# Tuning an antibody against an anti-sigma factor antagonist

The target, an anti-sigma factor antagonist from Chloroflexota: MEITITTTGVIDQIIITGSIDALTAPQLINTINAHIHDGHPNVIADFSKVEFMSSAGLRAILASVKEARANGGDFRLAAPQPNVEKVLKMSGFHNIVKVFTNVDDALASFESQNNG

The starting binder, an antibody Fv: VH: EVQLQQSGPELVQPGASVKISCKTSGYEFDLINVHWVKQSHGKSLEWIGGIMSLLDKESYKQSFKDKATLTVDKSSSTAYMELNSLTSEDSAVYYCATGGLEYWGQGTLVTVSA VL: DILLTQSPAILSVSPGERVSFSCRASQSEYRHVHWFQQRINGSPRLLIEYAKNLASGIPSRFSGSGSGTDFTLTINSVESEDIADYYCQQGGTDTYTFGSGTKLEIK

The predicted pose of the binder on its target:
Amino acid sequence: MEITITTTGVIDQIIITGSIDALTAPQLINTINAHIHDGHPNVIADFSKVEFMSSAGLRAILASVKEARANGGDFRLAAPQPNVEKVLKMSGFHNIVKVFTNVDDALASFESQNNG
Amino acid sequence: EVQLQQSGPELVQPGASVKISCKTSGYEFDLINVHWVKQSHGKSLEWIGGIMSLLDKESYKQSFKDKATLTVDKSSSTAYMELNSLTSEDSAVYYCATGGLEYWGQGTLVTVSA
Amino acid sequence: DILLTQSPAILSVSPGERVSFSCRASQSEYRHVHWFQQRINGSPRLLIEYAKNLASGIPSRFSGSGSGTDFTLTINSVESEDIADYYCQQGGTDTYTFGSGTKLEIK
């Protein structure tokens, strides 16, 4: 699993490549939480290169959502592939986390609303 | 491939309780949110509540909080809805559906005899 | 609570005609509606997600449009199998609302 981070203003875009599962989720959580605690609680998880997400992965993403919100920000998803989008819908997670077709819409969402 | 199979029709007396089952197959149950919907004869669909298997977390429409109880049994991949203190107004078809409301059970007819 | 107003209550058309179903939301908070078909004695079937997105396995003669509070479901060329009730739906995790429905009849 590969993680690349790009910061635009107060928003961290986190680009994730590979699978989010029980083996990879701890590194992802630690990376996201470190950025949240460094004063960057507005997160866009770019899922365009995420090929698979397990139930353990979903639990880990939920933990990061809660951490971002607890620190006055939000955690939003962009560009999930069809198989991951199905996981988000079937689990009801798409009602908890804002999901966008592309990163630009996710970025715009922070500017058009109170973040948090 | 995702399928929801509901328990059969129920004829019950006023004041009784009924428990309807919704057995899921074709997908990992931990990744399924199950919703329940009421449809009285000739009327629209009315959302009752939902339960997230992953978190074991329920939510209810306010009008159903004292009427319905939602549970899951992960070992059998089955969701349940119990309706208590039944009256003729509870006579309806009850559906279960997955998160996103994409997959639906076949419905369970509950008839409360006057 | 969200109120979804569907009009008209009944649409009666000939095979091959274009038909449109109207849904108006009392609030713009959720921004989109979802559309369902229910044939007689059948379960609801998802047709359209997020106002415009065709659900898996749904024929391309179905389409959706609108945003905010005014939404339209359209069948380009009605077929006999389209005889059904049609519902719009809106809401999230803690509140789901269905419209009153529009019945489609074929002459």

The starting site spans the target's helical residues S55 to L62 and a largely helical stretch from K86 to I96. Heavy V2, Y27, T98 and Y103 surround target M90, while heavy L54 and L55 cover target L58, R59 and L62. Light E49 pairs with target K89, and light Y96 hydrogen-bonds to target N95.

Binder residues are marked heavy or light, and numbering runs sequentially along each chain rather than following an antibody scheme. All structures and binding outcomes here are computed predictions, not measurements.

## Step 1

Problem: Heavy T98 rests against target M90, while heavy I32, G99 and G100 only graze the surrounding surface. What follows from heavy I32F, T98S, G99D and G100L?

Solution: Predicted affinity decreases sharply, and no reliable pose emerges. Added bulk and a charge may crowd target K89 and M90, but no single replacement can be blamed.

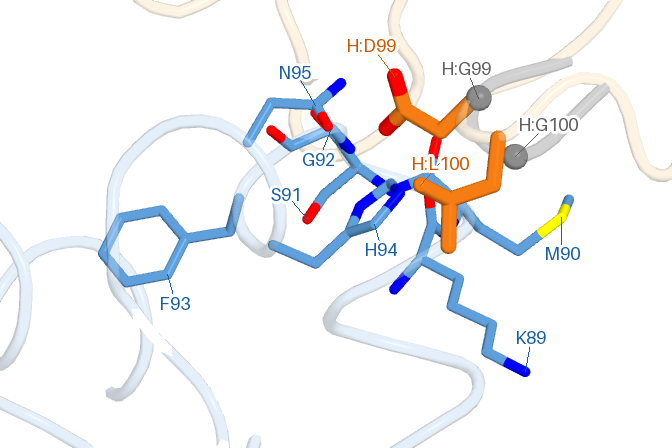
Heavy G100L and G99D, overlaid on the earlier pose near target K89 to N95, with old side chains gray, new ones orange and target residues blue. Only one of the repeated predictions is pictured each time, with dashes for its possible hydrogen bonds; the text counts only contacts that most of the models share.

## Step 2

Problem: Heavy G99 brushes target K89 and M90, and heavy Y103 lies against that methionine. How do heavy G99I and Y103K fare?

Solution: The variant is predicted to bind much more weakly and cannot be placed with confidence. Lysine probably covers methionine less well than an aromatic ring does, and isoleucine may not fit where glycine sits.

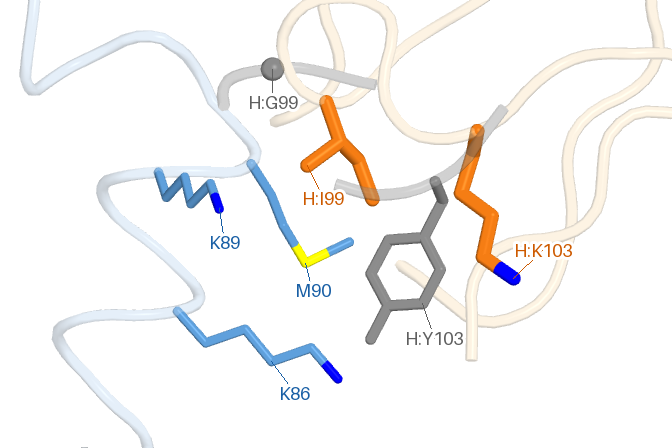
Heavy G99I and Y103K beside target K86, K89 and M90.

## Step 3

Problem: Heavy L31, in CDR-H1, contacts target S55 and V87 and shares a backbone hydrogen bond with target S91. Heavy G99 skims target K89 and M90. What do heavy L31D and G99N do?

Solution: The pair is predicted to be strongly deleterious. The pose is uncertain, but burying aspartate near a valine would plausibly be costly, and asparagine may add crowding.

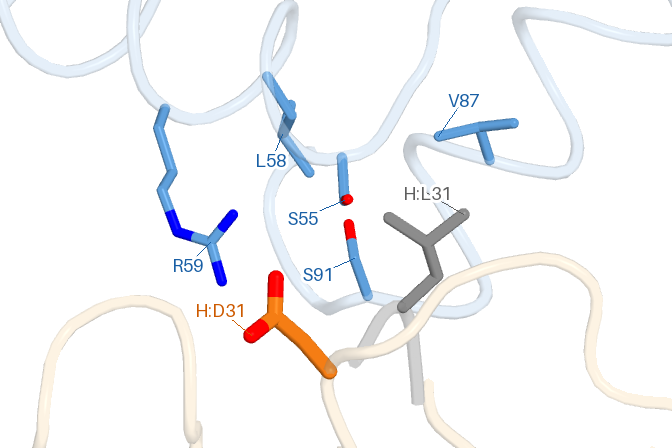
Heavy L31D, overlaid on the earlier pose near target S55, V87 and S91.

## Step 4

Problem: Heavy L54, in CDR-H2, leans on target L58 and R59. What is the effect of heavy L54R alone?

Solution: This is expected to be a far weaker binder, with no dependable pose. The replacement likely removes hydrophobic packing while bringing a positive charge up against target R59.

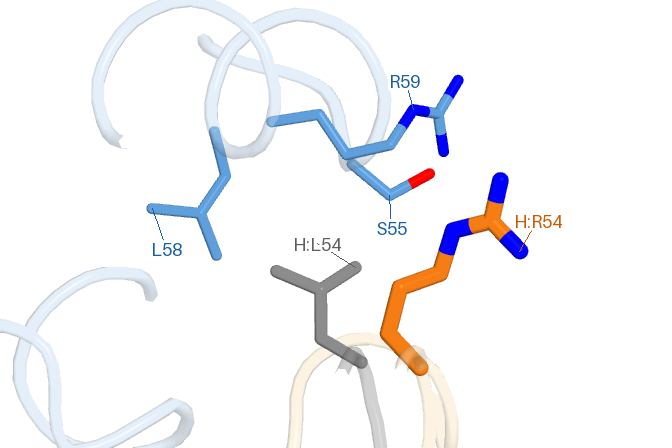
Heavy L54R with target S55, L58 and R59.

## Step 5

Problem: Heavy Y27 contacts target K86 and M90, heavy N33 follows target M90 to G92, heavy M52 meets target I96, and heavy G99 grazes target K89 and M90. What happens with heavy Y27W, N33W, M52I and G99Y?

Solution: Predicted affinity decreases greatly, leaving the pose unresolved. The enlarged aromatic side chains may overfill the space around target M90.

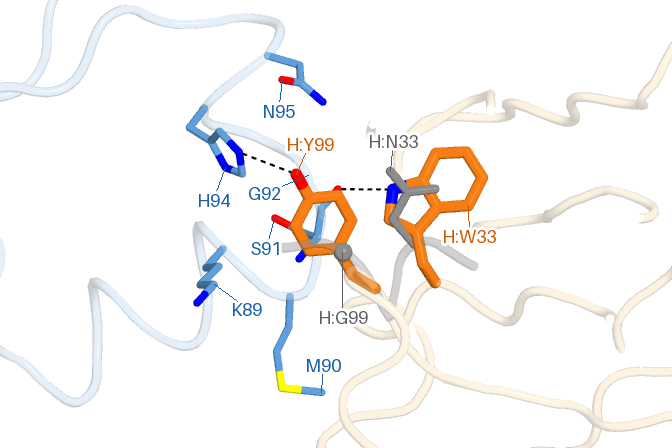
Heavy N33W and G99Y near target K89, M90, G92 and N95.

## Step 6

Problem: Heavy I32 lightly touches target M90 and S91, as heavy G99 does target K89 and M90. How does the design respond to heavy I32D and G99Y?

Solution: It is predicted to bind far more weakly, and no convincing complex forms. A carboxylate beside methionine, a ring in place of glycine, or both could be responsible.

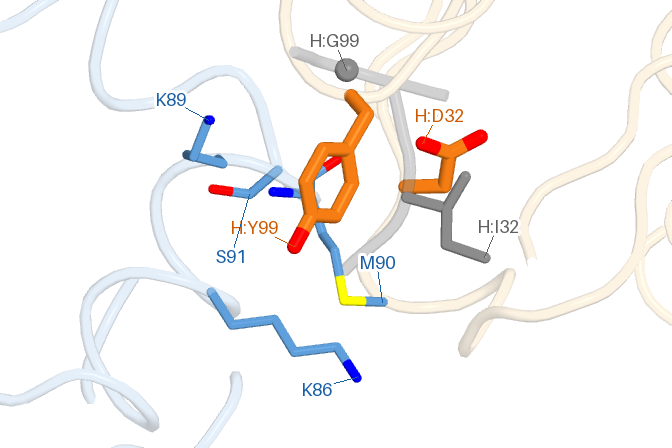
Heavy G99Y and I32D with target K86, K89, M90 and S91.

## Step 7

Problem: Heavy Y27 and Y103 flank target M90, heavy G99 grazes it, and light Y96 hydrogen-bonds to target N95. What comes of heavy Y27N, G99A and Y103R with light Y96M?

Solution: The set is predicted to be roughly neutral and is not kept. The pose shifts, and heavy N27 and R103 hold no steady contact. Target N95 gains hydrogen bonds from heavy H35 and the heavy A99 backbone, plus packing from light M96, which may offset the losses around target M90.

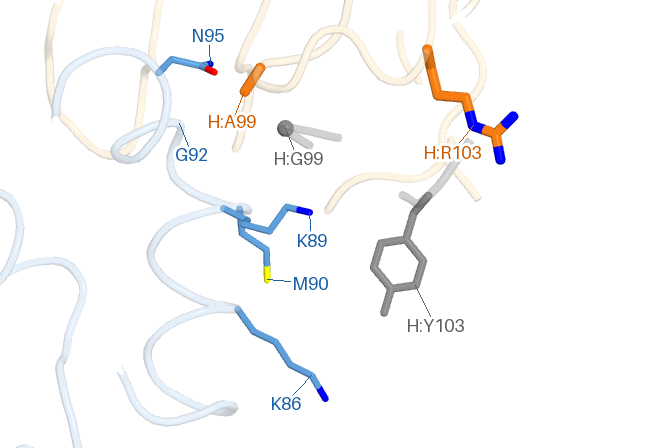
Heavy G99A and Y103R near target K86, M90 and N95.

## Step 8

Problem: Heavy G99 skims target K89 and M90, heavy E102 has no stable contact, and light G92 and T93 just reach target N95. What about heavy G99F and E102A with light G92Y and T93D?

Solution: A much weaker binder is expected, without a trustworthy pose. Every variant so far with more than alanine at heavy 99 has lost its pose, which suggests limited room, although other replacements always come along.

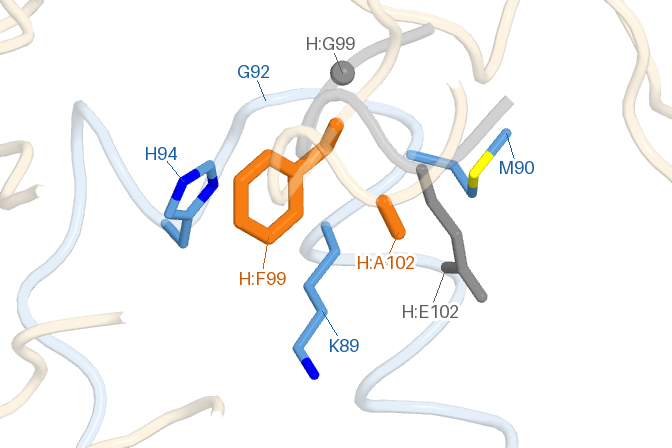
Heavy G99F and E102A beside target K89, M90, G92 and H94.

## Step 9

Problem: Heavy I32 only brushes target M90 and S91, and light N53, in CDR-L2, has no steady partner. What do heavy I32L and light N53R change?

Solution: Predicted affinity increases, making this the best design so far. Heavy L32 settles against target M90, and light R53 forms a salt bridge with target E85, despite the nearby positive charge of target K89. Leucine's different branching, the new charge pair, or both may account for the gain.

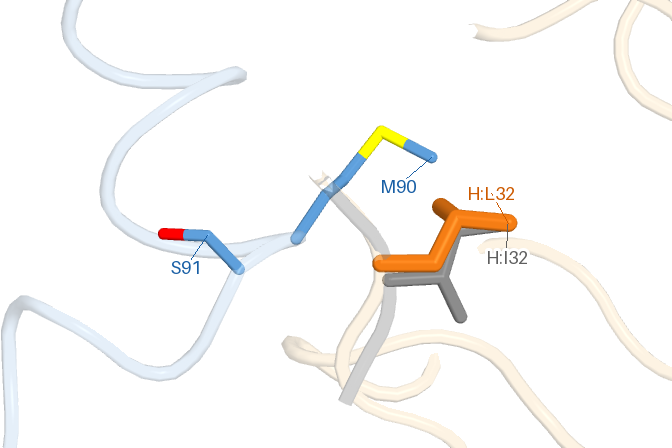
Heavy I32L with target M90 and S91.

## Step 10

Problem: Light Y30, in CDR-L1, makes no lasting contact with the target. What does removing its hydroxyl through light Y30F do?

Solution: The variant is predicted to bind more tightly and is carried forward. Light F30 lies against target K98, and light R31 gains a hydrogen bond to the target H94 backbone. The less polar ring probably sits more easily along lysine's hydrocarbon stem.

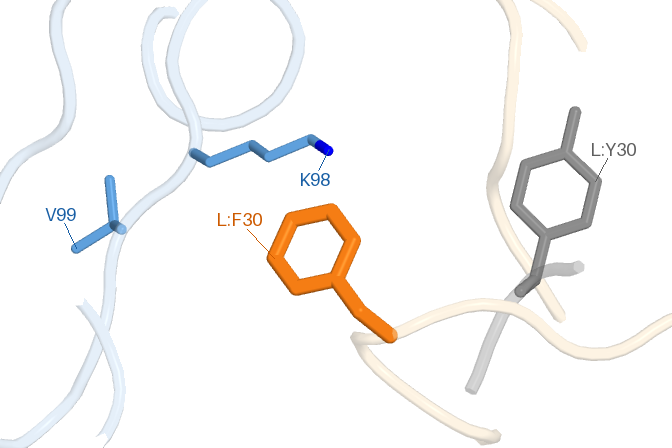
Light Y30F near target K98 and V99, with the old binder overlaid on the new pose.

## Step 11

Problem: Light G92, in CDR-L3, now has no steady target contact. How does light G92Y fare alone?

Solution: It is predicted to be deleterious and is dropped. The tyrosine reaches target H94, but both contacts gained in step 10 vanish, as does the hydrogen bond from light Y96 to target N95. In this setting the ring seems to cost its neighbours more than it adds.

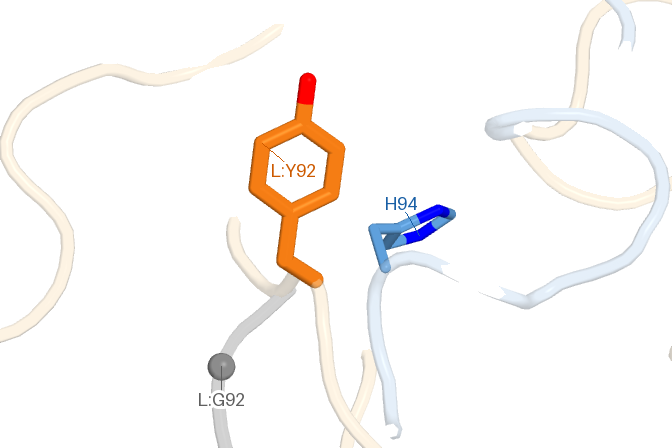
Light G92Y beside target H94, with the old binder overlaid on the new pose.

## Step 12

Problem: Heavy N33 runs along target M90 to G92, heavy L54 contacts target L58 and R59, heavy L55 meets target L62, and heavy G99 grazes target K89 and M90. What results from heavy N33S, L54D, L55I and G99I?

Solution: Predicted affinity decreases steeply, and the binder has no reliable placement. Aspartate might pair with target R59 but is a poor match for target L58. Bulk at heavy 99 is another suspect.

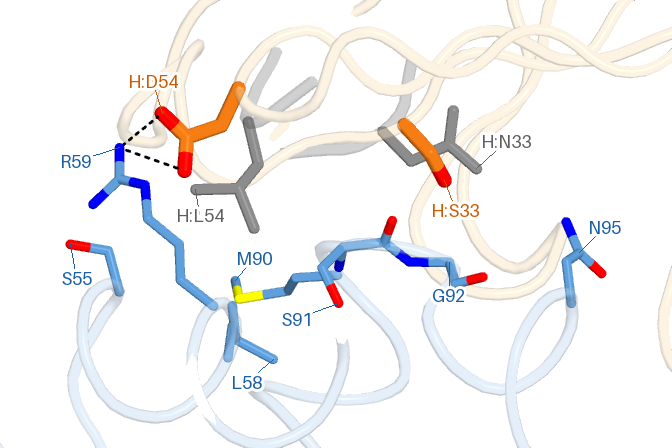
Heavy N33S and L54D with target L58, R59, M90 and S91.

## Step 13

Problem: Heavy L31 still touches target S55 and V87 and bonds to the target S91 backbone. What does heavy L31K do alone?

Solution: The variant is predicted to bind more weakly than the best design so far. Lysine keeps the backbone bond but moves to target S54 and L58. Although heavy M52 and L54 gain contact with target F93, hydrogen bonds from heavy Y103 to target K86 and from light R31 to target H94 disappear. These losses, with the lost packing on target V87, may outweigh the gains.

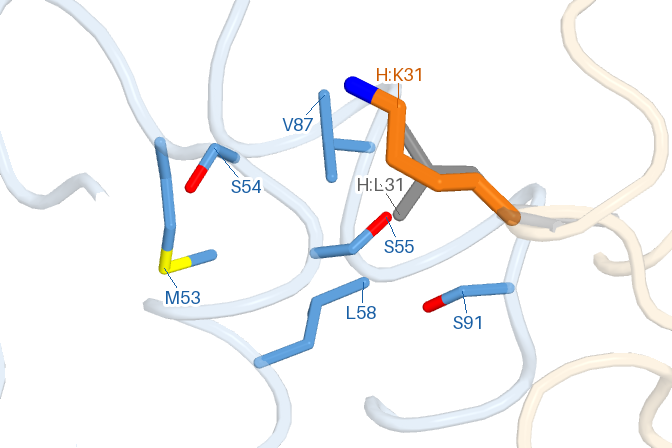
Heavy L31K among target S54, S55, L58, V87 and S91.

## Step 14

Problem: Heavy N33 lines target M90 to G92, heavy L55 touches target L62, and heavy T98 touches target M90. Light Y50 skims target E85, K89 and H94. What follows from heavy N33R, L55I and T98S with light Y50H?

Solution: The combination is predicted to be highly deleterious. Heavy R33 and I55 preserve the old contacts, but heavy S98 and light H50 disengage. Also lost are the links from heavy Y103, light F30 and light R53 to target K86, K98 and E85, respectively. The smaller side chains may loosen the interface, though neither is tested alone.

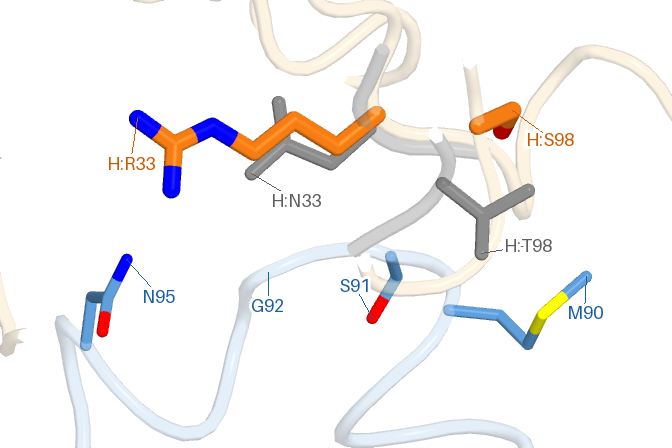
Heavy N33R and T98S near target M90, S91, G92 and N95.

## Step 15

Problem: Heavy F29 and light G92 lack steady contacts. Heavy L31 meets target S55, V87 and S91, and heavy N33 lines target M90 to G92. What happens with heavy F29I, L31K and N33A plus light G92Y?

Solution: This is expected to be a stronger binder, and all four replacements are kept, including two that are predicted to be deleterious alone. The pose shifts. Heavy A33 retains the backbone bond to target M90, heavy K31 touches target S55, light Y92 grazes target H94 and N95, and heavy I29 has no steady contact.

Heavy H35 now hydrogen-bonds to target N95, and heavy M52 meets target G92 and N95, while some contacts go, including that of heavy L54 with target L58. The small alanine may permit this reseating, but this step cannot apportion credit.

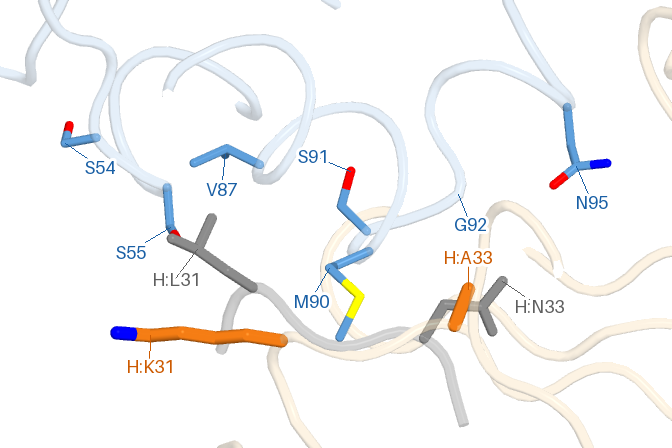
Heavy L31K and N33A with target S55, M90, S91 and N95.

## Step 16

Problem: Heavy L32 sits against target M90. What is the effect of heavy L32Y?

Solution: Predicted affinity decreases substantially. Tyrosine still contacts target M90, and heavy G100 gains a backbone bond with target K89, but heavy V2, T98 and Y103 all lose the methionine. The larger ring apparently pries open the pocket around it.

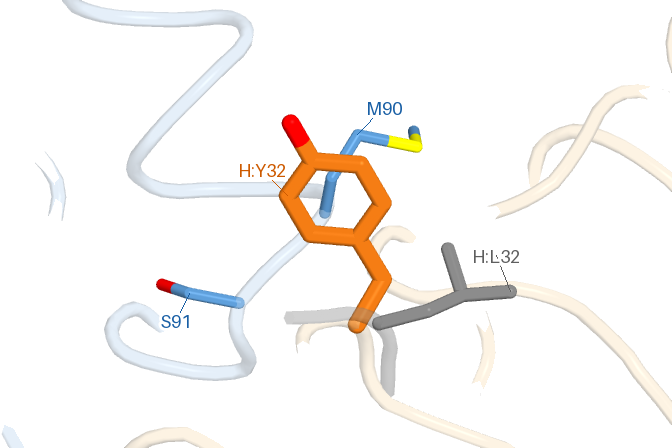
Heavy L32Y beside target M90 and S91.

## Step 17

Problem: Heavy A33 bonds to the target M90 backbone and touches target S91. What does restoring asparagine through heavy A33N do?

Solution: The reversion is predicted to bind more weakly, so alanine stays. Heavy N33 regains target G92 and heavy Y27 regains target K86, but light Y50 loses a hydrogen bond to target H94. This isolates a benefit of alanine in this setting, perhaps because its size lets the light chain seat better.

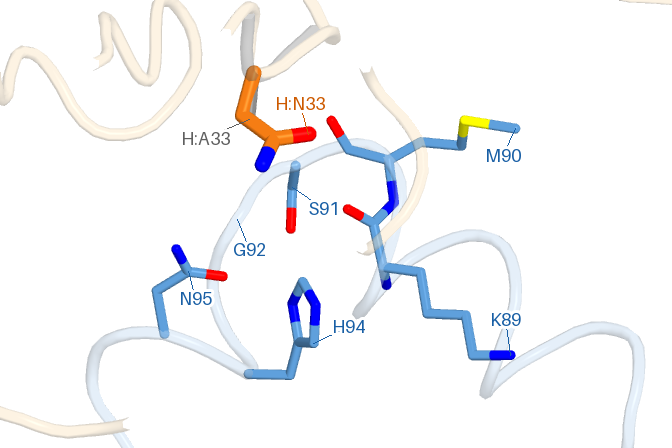
Heavy A33N near target M90, S91, G92 and H94.

## Step 18

Problem: Heavy Y27 and L32 contact target M90, heavy L54 touches target S55, and light R53 pairs with target E85. How do heavy Y27F, L32F and L54D fare with light R53Y?

Solution: A far weaker binder is expected, with no credible pose, and the set is discarded. Plausible causes include another ring at heavy 32, another charge at heavy 54, and removal of the arginine needed for the salt bridge.

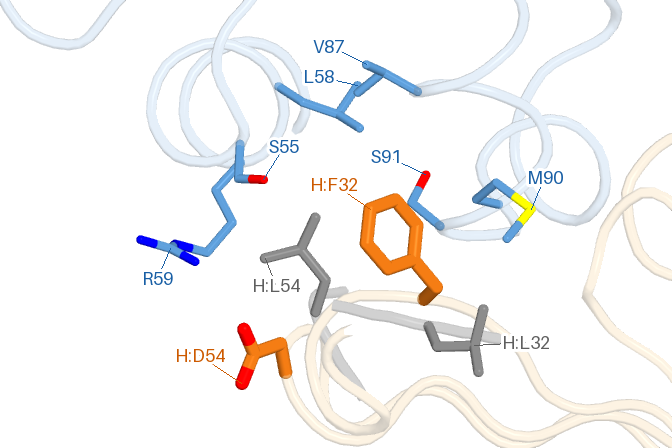
Heavy L54D and L32F, overlaid on the earlier pose near target S55, L58, R59 and M90.

## The resulting design

The overall best comes from step 15 and is predicted to bind much more tightly than the start, with a confidently modelled interface. It carries heavy F29I, L31K, I32L and N33A, and light Y30F, N53R and G92Y.

Its sequence: VH: EVQLQQSGPELVQPGASVKISCKTSGYEIDKLAVHWVKQSHGKSLEWIGGIMSLLDKESYKQSFKDKATLTVDKSSSTAYMELNSLTSEDSAVYYCATGGLEYWGQGTLVTVSA VL: DILLTQSPAILSVSPGERVSFSCRASQSEFRHVHWFQQRINGSPRLLIEYAKRLASGIPSRFSGSGSGTDFTLTINSVESEDIADYYCQQGYTDTYTFGSGTKLEIK

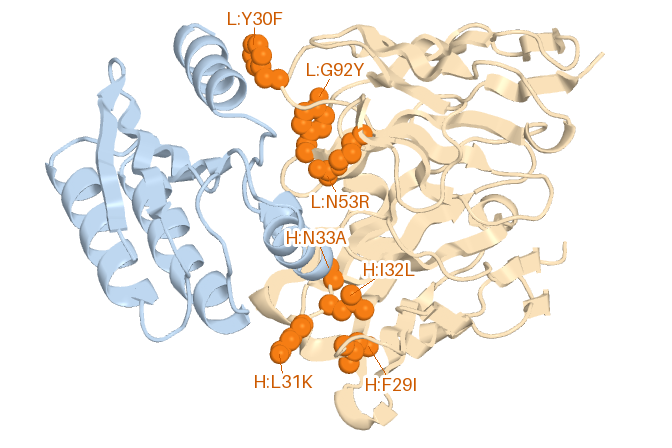
The whole final complex, with the target pale blue, the binder pale orange and side chains that differ from the start as orange spheres.

## What this target wants

The predictions favor a snug pocket around target M90, built from heavy V2, Y27, L32, T98 and Y103. Leucine suits heavy 32, and a small alanine suits heavy 33, whose backbone bonds to that of the methionine. Nearby, they favor nonpolar side chains at heavy 54 and 55, the latter covering target L58, L62, F93 and I96.

Polar partners complete the modelled interface. Heavy H35 and light Y96 hydrogen-bond to target N95, and light Y50 to target H94. Light R53, E49 and E29 offer opposite charges to target E85, K89 and K98, respectively. Phenylalanine is favored over tyrosine at light 30, although its contact with target K98 does not persist in the final pose.

The predictions argue against arginine at heavy 54 and tyrosine at heavy 32. On the less direct evidence of combined replacements, they also disfavor aspartate at heavy 31, 32 or 54, phenylalanine at heavy 32, serine at heavy 98 and anything larger than alanine at heavy 99. Heavy K31 and light Y92 call for caution: each lowers predicted affinity alone, and they appear in the best design only with other replacements and a shifted pose.